Student: The target is a DUF4240 domain-containing protein from Polyangiaceae: MEDEQPFRPTDISEWFWTLIRKAGKNRETLRALLSTLSRDEIHRFHREFEDASVELQTDPFLQHIDEDESEDGVEDIANWVVSQGFEVYQDVWDHPSHIPPHVDVGNREDLYGIAGEVYAARFSQSIGEHEEEDDEENDDDDD

The starting antibody Fv is: VH: EVKLHQSGAELVNPGASVKISCKAPGYTFTFSLFEWVKQRPGHGLEWIGEIITSVGLTNYNEKFKDKATFTADTSSNTAYMQLSSLTSDDSAVYYCAKEDVHYWGQGTTVTVSS VL: DIELTQSPSSMYASLGERVTITCKASQDVKKYLNWFQQKPGKSPKTLIYHARTLADGVPSRFSGSGSGQDYSLIISSLEFEDMGIYYCLQYNGLPSTFGGGTKLELK

Co-folded model of the target and the binder:
């Protein structure tokens, strides 16, 4: 029926998970690390974060999240799991019922927004705009 | 598949210093974690420490903090380890590694003459 | 420092045999554990990282398992080229530490 390779946690690079681990669940530590990276590397980190997070926002994980969570709430939960690092991410992947049914809004351990903030501060451009541009003859990033 | 290239073997006198290089070929992330490992016959493998090239942050195994000094050149994706005040106990094969000891260099043999 | 105790320290095994090597940590290492193979005169080669992820180019007869303090490397069917010394490494806590090694010899 389907020929596509299913996602696996190992499709997210070791480079990404090492950055997360070295950040130590600390937003300011991650900010400092990302501030030393190239434009393309900050964007890549952001993309890998989103790729890992989106996989947790559907079944079989979604059925274990509180029914009254909004789409934004589901995203917050997934982002929190990614922020915890590879061991927690793999555990949730293997055991969908281990996904938290909710998380606190504004959790200090959530690392999702940091790449966007660094990108905007250094390049005066939204990181989301980078992702939407065509790449034909443009620019120094390989859009 | 990533092959790290280390500088060649060293024969040195007691009390001297030696500097070992480790170059990662190919595409290079600005954030790179380089690590160093010591192997003596009969003593297994010992982690010496690590350096993050983008910021120069180092973490040393306490056992080696007065022996080893790490530096890096991000533009050439090369890490360096200097070993100081060499004694016969420092005779070993020294490996560089990357990404939490995932990728290994070929090793550099240091021989401290007696 | 986190101590890693490998068992056995050495063993003999026959071609085609299932081989299990264990690594016990003195505290939880949260699956931040790698397995390496080293042949005489060569650099170590990474077999498994993150406790169970097979490194690129490593035959599928190798697998890793475990969590917390207890980890295993499994060779499902031993081949001649699998002779050598096997090491585990934890990198959850600093300093990173290696196990003492397991020498695997052909029976």
């Amino acid at each position: 029926m389907e020929d596509e390779q299913p996602f696996r946690p190992t499709d997210i690079s070791e480079w990404f998970w090492t950055l997360i681990r070295k950040a130590g669940k600390n937003r300011e530590t991650l900010r400092a690390l990302l501030s030393t990276l190239s434009r393309d590397e900050i964007h890549r980190f952001h993309r890998e974060f989103e790729d890992a997070s989106v996989e947790l926002q559907t079944d079989p994980f979604l059925q274990h999240i509180d029914e009254d969570e909004s789409e934004d709430g589901v995203e917050d939960i997934a982002n929190w799991v990614v922020s915890q690092g590879f061991e927690v991410y793999q555990d949730v992947w293997d055991h969908p019922s281990h996904i938290p049914p909710h998380v606190d809004v504004g959790n200090r351990e959530d690392l999702y927004g940091i790449a966007g903030e660094v990108y905007a501060a250094r390049f005066s451009q939204s990181i989301g705009e980078h992702e939407e541009e065509d790449d034909e003859e443009n620019d120094d990033d390989d859009d | 598949e990533v092959k790290l290239h280390q500088s060649g073997a060293e024969l040195v006198n007691p009390g001297a210093s030696v500097k070992i290089s480790c170059k990662a070929p190919g595409y290079t992330f600005t954030f790179s974690l380089f690590e160093w490992v010591k192997q003596r016959p009969g003593h297994g493998l010992e982690w010496i420490g690590e350096i993050i090239t983008s910021v120069g942050l180092t973490n040393y195994n306490e056992k080696f903090k007065d022996k080893a000094t790490f530096t890096a050149d991000t533009s050439s994706n090369t890490a360096y380890m200097q070993l100081s005040s060499l004694t016969s106990d420092d005779s070993a094969v020294y490996y560089c590694a990357k990404e939490d000891v995932h990728y290994w260099g070929q090793g550099t043999t240091v021989t401290v003459s007696s | 420092d986190i101590e890693l105790t490998q068992s056995p320290s050495s063993m003999y095994a026959s071609l085609g045999e299932r081989v299990t090597i264990t690594c016990k940590a003195s505290q939880d290492v949260k699956k931040y554990l790698n397995w390496f193979q080293q042949k005489p005169g060569k650099s170590p080669k990474t077999l498994i990282y993150h406790a169970r992820t097979l490194a690129d180019g490593v035959p599928s007869r190798f697998s890793g398992s475990g969590s917390g303090q207890d980890y295993s490397l499994i060779i499902s069917s031993l081949e001649f080229e699998d002779m050598g010394i096997y090491y585990c490494l934890q990198y959850n806590g600093l300093p990173s530490t290696f196990g003492g090694g397991t020498k695997l010899e052909l029976k």

Tutor: Every structure and outcome here comes from prediction, with no affinity actually measured.

Student: Numbering each chain sequentially, what happens with heavy-chain F29R and V55T? F29 rests against the target's W15, E41 and R44, and V55 against its T36.

Tutor: The variant ranks about level with the start, which remains the working design. R29 only grazes target T36, L37, S38 and E41, and heavy-chain T30 loses target L37. T55, similar in shape to valine, still meets T36. The contacts don't explain why these losses cost so little.

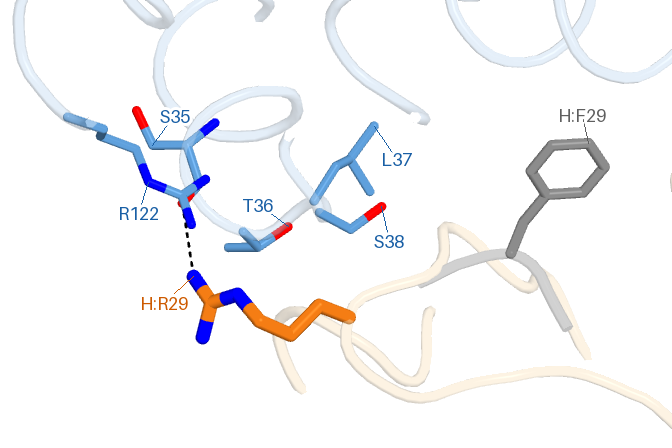
Heavy-chain F29R near target T36, L37 and S38, with the old binder laid onto the new pose, the old side chain gray, the new one orange and target residues blue. In every panel, a dashed line is a polar contact in that particular model; some don't hold up in repeat predictions, and the text doesn't count them.

Student: How about heavy-chain F29L in CDR-H1, with light-chain Y91R in CDR-L3? Y91 hydrogen-bonds through its backbone to target R21.

Tutor: This pair ranks far lower and yields no reliable pose. Arginine might repel target R21, or leucine might fit poorly beside W15, but their effects can't be separated.

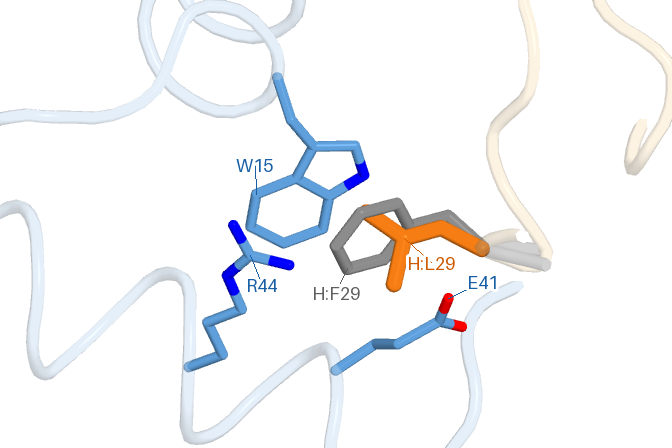
Heavy-chain F29L with target W15, E41 and R44.

Student: And light-chain Y91F alone, at that same contact with target R21?

Tutor: The ranking is essentially unchanged, so the swap is set aside. F91 keeps the backbone bond and also leans on R21, suggesting the hydroxyl is dispensable.

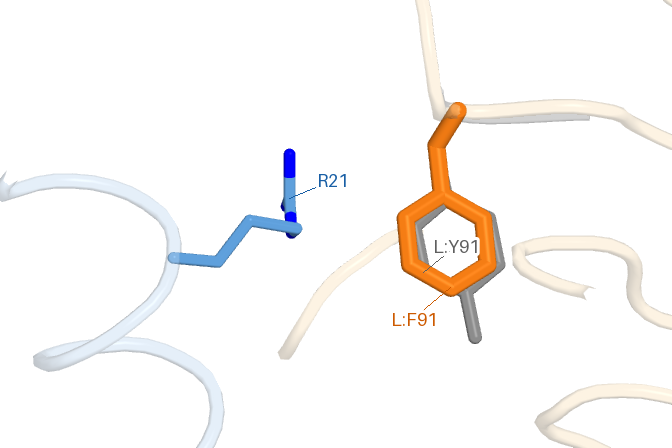
Light-chain Y91F beside target R21.

Student: What about heavy-chain Y27F and T30A in CDR-H1? Y27 just brushes target E41, while T30 touches L37 and hydrogen-bonds to E41 through both backbone and side chain.

Tutor: Together they are expected to reduce affinity sharply, and the pose becomes uncertain. Both remove a hydroxyl near E41. T30 had more contact to lose, though neither swap is isolated.

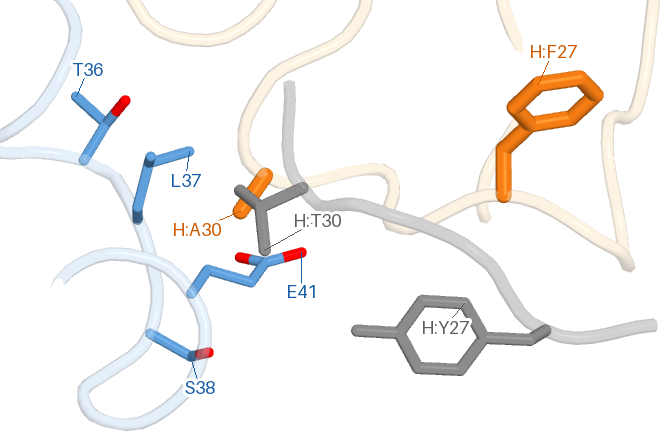
Heavy-chain T30A and Y27F with target T36, L37, S38 and E41.

Student: Suppose light-chain Y91F is paired with light-chain T53N, where the CDR-L2 threonine sits against target T10.

Tutor: That ranks higher and becomes the working design. N53 hydrogen-bonds to target Q90, which light-chain K31 releases, and F91 again lies against R21. Since Y91F alone was neutral, asparagine is the likelier cause, its amide being a natural partner for glutamine.

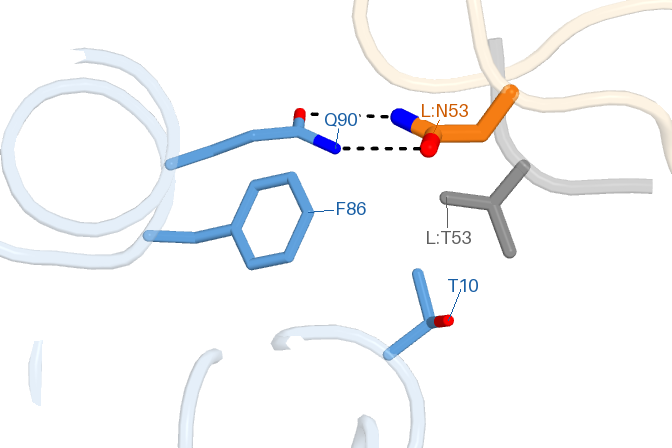
Light-chain T53N among target T10, F86 and Q90.

Student: What does light-chain F91P do to the position that bonds to and lies against target R21?

Tutor: It ranks lower, so F91 stays. Proline hardly reaches R21, and the backbone bond disappears. It offers no flat aromatic face and restricts the backbone, either of which could explain the drop.

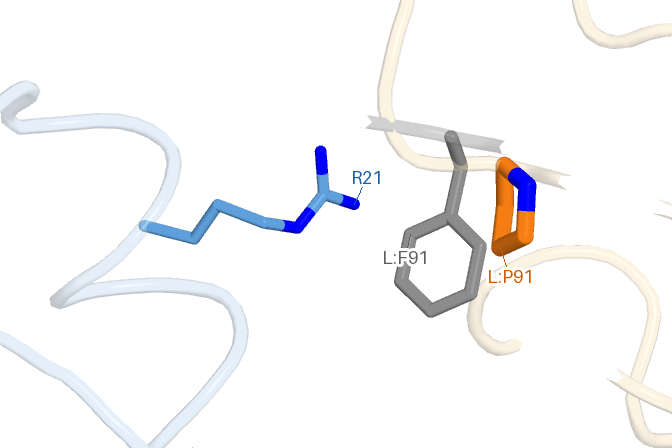
Light-chain F91P beside target R21.

Student: And light-chain H50Y? This CDR-L2 histidine contacts target F86 and E87, with a hydrogen bond to E87.

Tutor: The swap is expected to enhance affinity and is carried forward. Y50 keeps F86 but gives up E87, which light-chain K30 now touches. Heavy-chain E99 gains contact with target E14, and heavy-chain D100 bonds to T18. The larger ring may suit F86, or the benefit may come from those shifts elsewhere.

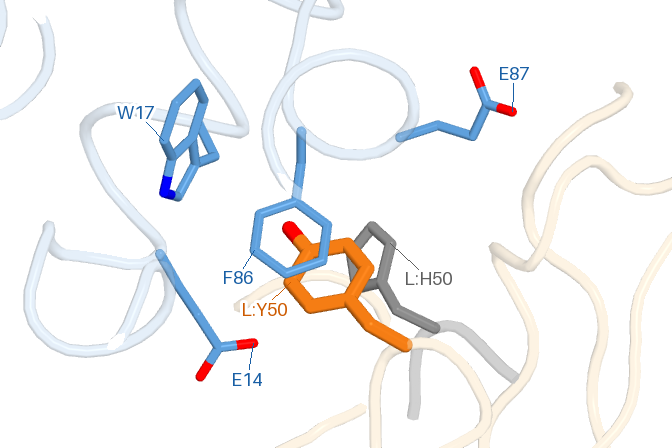
Light-chain H50Y with target E14, W17, F86 and E87.

Student: Take heavy-chain F29R and T30R with light-chain K31G and Y50H. F29 lies on target W15, E41 and R44, T30 holds L37 and E41, K31 has no stable partner, and Y50 meets F86.

Tutor: The combination ranks higher, and all four swaps enter the working design. R29 takes over the phenylalanine's contacts, despite a like charge near R44. R30 lies along L37 and E41 and keeps the backbone bond to E41. H50 regains E87, which G31 only skims.

Heavy-chain F31 also gains packing against target W15 and L37, and heavy-chain Y103 bonds to E14. A snugger CDR-H1 may be the reason, but no single swap can be credited.

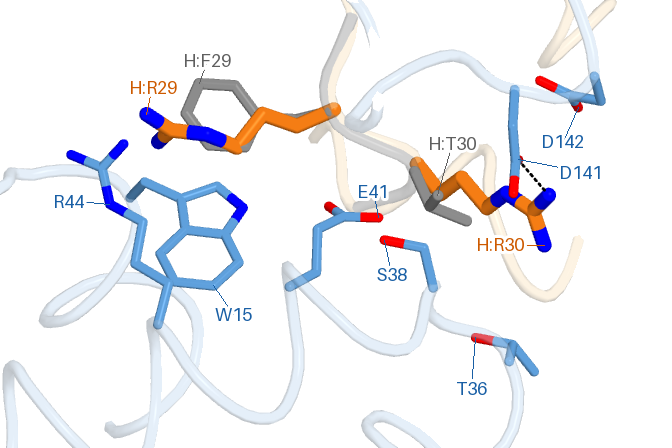
Heavy-chain T30R and F29R near target W15, T36, S38, E41 and R44.

Student: What of heavy-chain R29K, E99P and D100G with light-chain H50V? R29 touches target W15, E41 and R44. In CDR-H3, E99 and D100 bond to T18, and D100 forms a salt bridge with R21. H50 holds F86 and E87.

Tutor: This one ranks much lower, with no dependable pose, and is dropped. Several polar partners vanish at once, and proline beside glycine could reshape CDR-H3. Which change matters most is unclear.

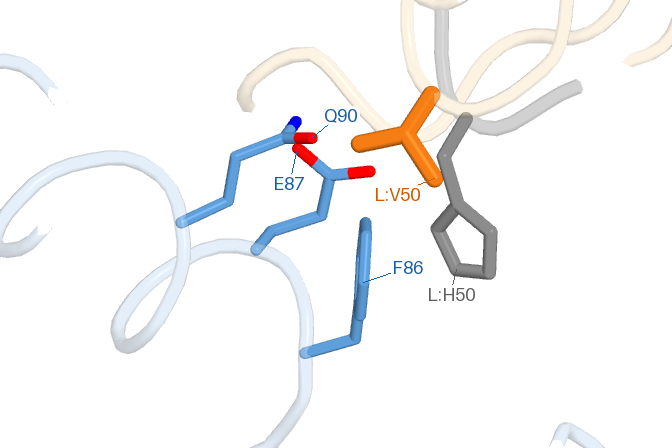
Light-chain H50V with target F86, E87 and Q90, the variant laid onto the earlier design's pose.

Student: Consider heavy-chain F31L with light-chain G31S. F31 nestles among target W15, T18, L19 and L37, with a backbone bond to W15. G31 barely reaches E87.

Tutor: A large reduction in affinity is expected, so neither is kept. L31 retains only L19 and L37, while S31 remains as peripheral as glycine. Heavy-chain Y103 also loses its bond to target E14. Leucine probably underfills this largely hydrophobic patch, though a cost from serine can't be excluded.

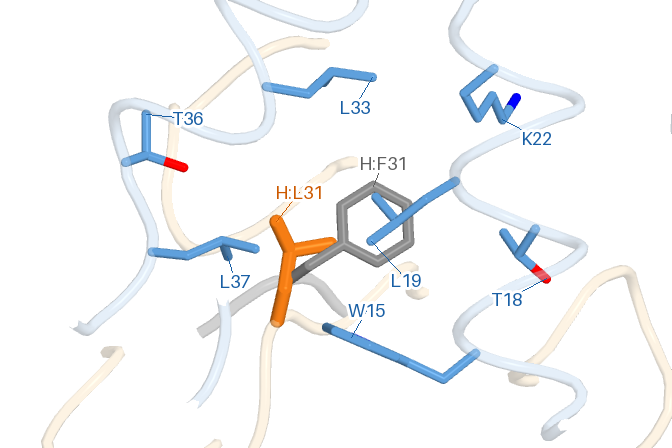
Heavy-chain F31L among target W15, T18, L19 and L37.

Student: How do heavy-chain S54L and light-chain R52Q fare? S54, in CDR-H2, hydrogen-bonds to target T36. R52, in CDR-L2, lies against Q90 and forms a salt bridge with D94.

Tutor: They rank far below the working design, without a trustworthy pose. Leucine has no hydroxyl for T36 and glutamine no charge for D94, so either loss, or both, could be responsible.

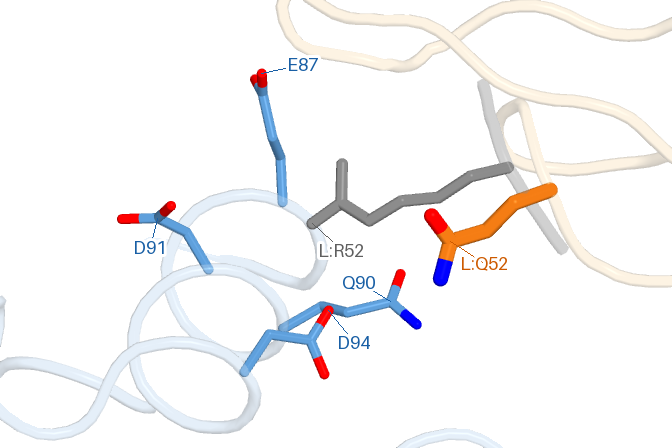
Light-chain R52Q with target E87, Q90, D91 and D94.

Student: What about heavy-chain R29Y and V55T? R29 sits on target W15 and E41 and close to the positive R44, while V55 touches L33 and T36.

Tutor: This variant is expected to enhance affinity and becomes the working design. Y29 keeps the same neighbours and hydrogen-bonds to R44, while T55 touches only T36. Replacing a likely repulsion with a hydrogen bond is a plausible reason, although T55 may contribute.

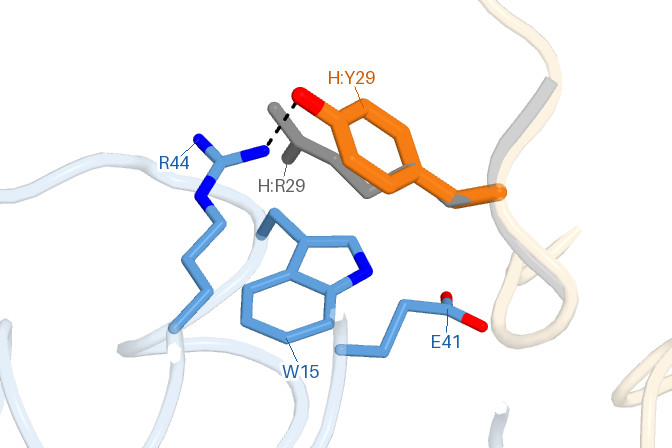
Heavy-chain R29Y with target W15, E41 and R44.

Student: And heavy-chain Y29R with E99L? Y29 has the contacts just described. E99 bonds to target T18 and presses against E14, despite their shared negative charge.

Tutor: The ranking falls a long way, and both are discarded. R29 packs only against W15 and again brings its charge near R44. L99 finds no lasting partner, and heavy-chain R30 and F31 each lose some contact with target E41. Any relief from removing the charge beside E14 seems outweighed by these losses.

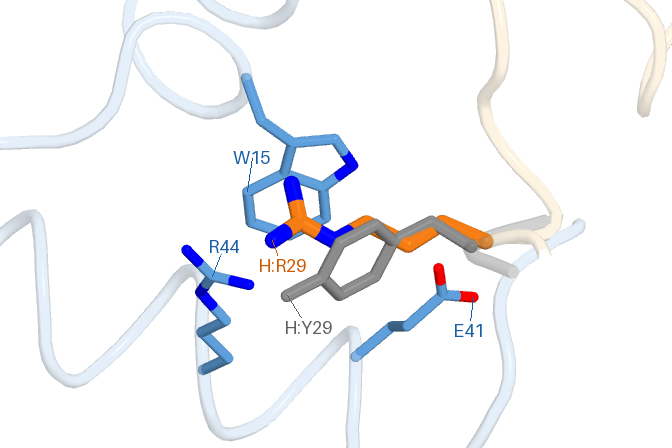
Heavy-chain Y29R with target W15, E41 and R44.

Student: Take heavy-chain R30P and Y103F with light-chain Y32K and F91W. R30 runs along target T36, L37, S38 and E41, and Y103 bonds to E14. Y32 lies against R21 and E87, and F91 touches R21 and bonds to it through the backbone.

Tutor: The set is expected to reduce affinity greatly and is not adopted. P30 only touches E41, F103 loses E14, and W91 meets R21 without the backbone bond. K32 gains a salt bridge with E87, but the lost hydrogen bonds probably count for more. The blame can't be divided.

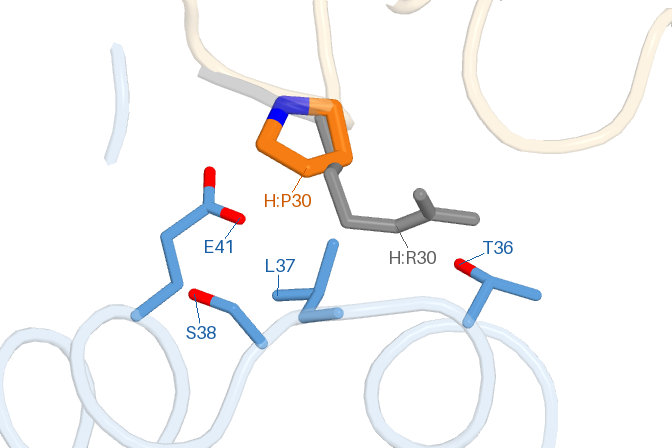
Heavy-chain R30P beside target T36, L37, S38 and E41.

Student: What happens with heavy-chain F34Y, a CDR-H1 position with no consistent target contact?

Tutor: It ranks about the same, and F34 stays. Tyrosine doesn't engage the target either, so its hydroxyl apparently adds nothing.

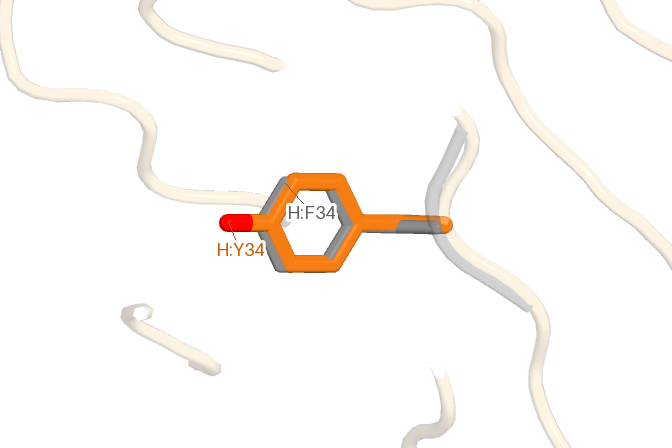
Heavy-chain F34Y, with no target residue close enough to draw.

Student: And heavy-chain Y29R with V101F? Y29 lies on target W15, E41 and R44 and bonds to R44, while V101 in CDR-H3 has no regular partner.

Tutor: The variant ranks lower and is left behind. R29 again packs only on W15, with its charge near R44. F101 makes no stable contact, and heavy-chain Y103 loses its bond to target E14. This fits a preference for tyrosine at 29, though the bulkier F101 might also disturb its loop.

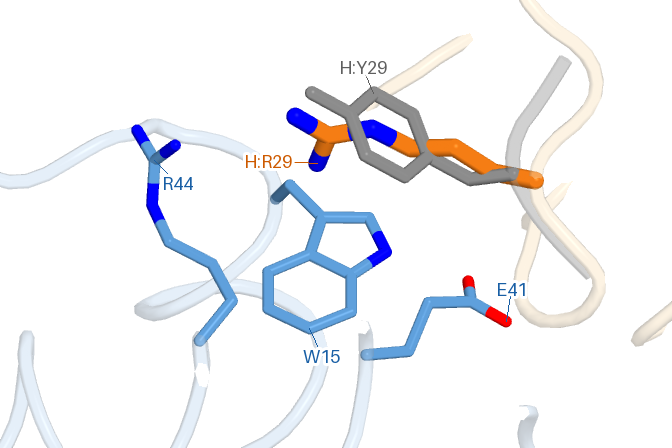
Heavy-chain Y29R beside target W15, E41 and R44.

Student: Which design comes out on top overall?

Tutor: The one carrying heavy-chain F29Y, T30R and V55T with light-chain K31G, T53N and Y91F. It ranks far higher than the start, and its interface is predicted with confidence: VH: EVKLHQSGAELVNPGASVKISCKAPGYTYRFSLFEWVKQRPGHGLEWIGEIITSTGLTNYNEKFKDKATFTADTSSNTAYMQLSSLTSDDSAVYYCAKEDVHYWGQGTTVTVSS VL: DIELTQSPSSMYASLGERVTITCKASQDVKGYLNWFQQKPGKSPKTLIYHARNLADGVPSRFSGSGSGQDYSLIISSLEFEDMGIYYCLQFNGLPSTFGGGTKLELK

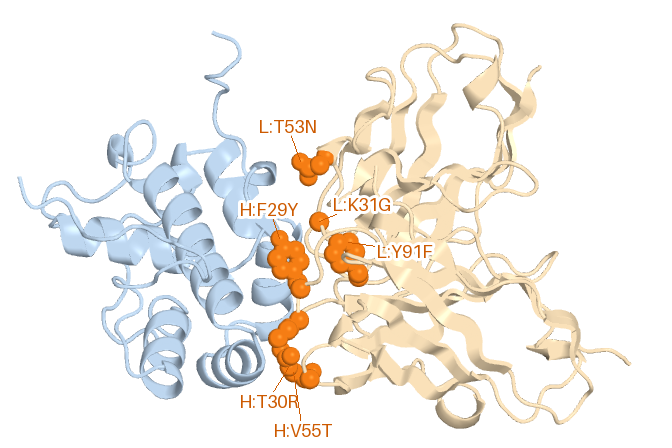
The final complex, with the target pale blue, the binder pale orange and side chains that differ from the start as orange spheres.

Student: So what does this target want from a binder?

Tutor: The predictions favor aromatic side chains framed by polar partners, though much of the evidence comes from combined swaps. In CDR-H1, that means heavy-chain Y29 against target W15 and R44, R30 along T36 to E41, and F31 filling the patch of W15, T18, L19 and L37.

Target R21 is best met by heavy-chain D100's negative charge and an aromatic at light-chain 91 that preserves the backbone bond. Heavy-chain E50 pairs with target K22, and heavy-chain S54, E99 and Y103 hydrogen-bond to T36, T18 and E14 respectively. Target F86, Q90 and D94 suit a ring at light-chain 50, an amide at 53 and a positive charge at 52.

The predictions argue against proline at light-chain 91 and, less directly, against proline at heavy-chain 30, a smaller side chain at heavy-chain 31, trading heavy-chain Y29 for arginine, and stripping away those polar partners.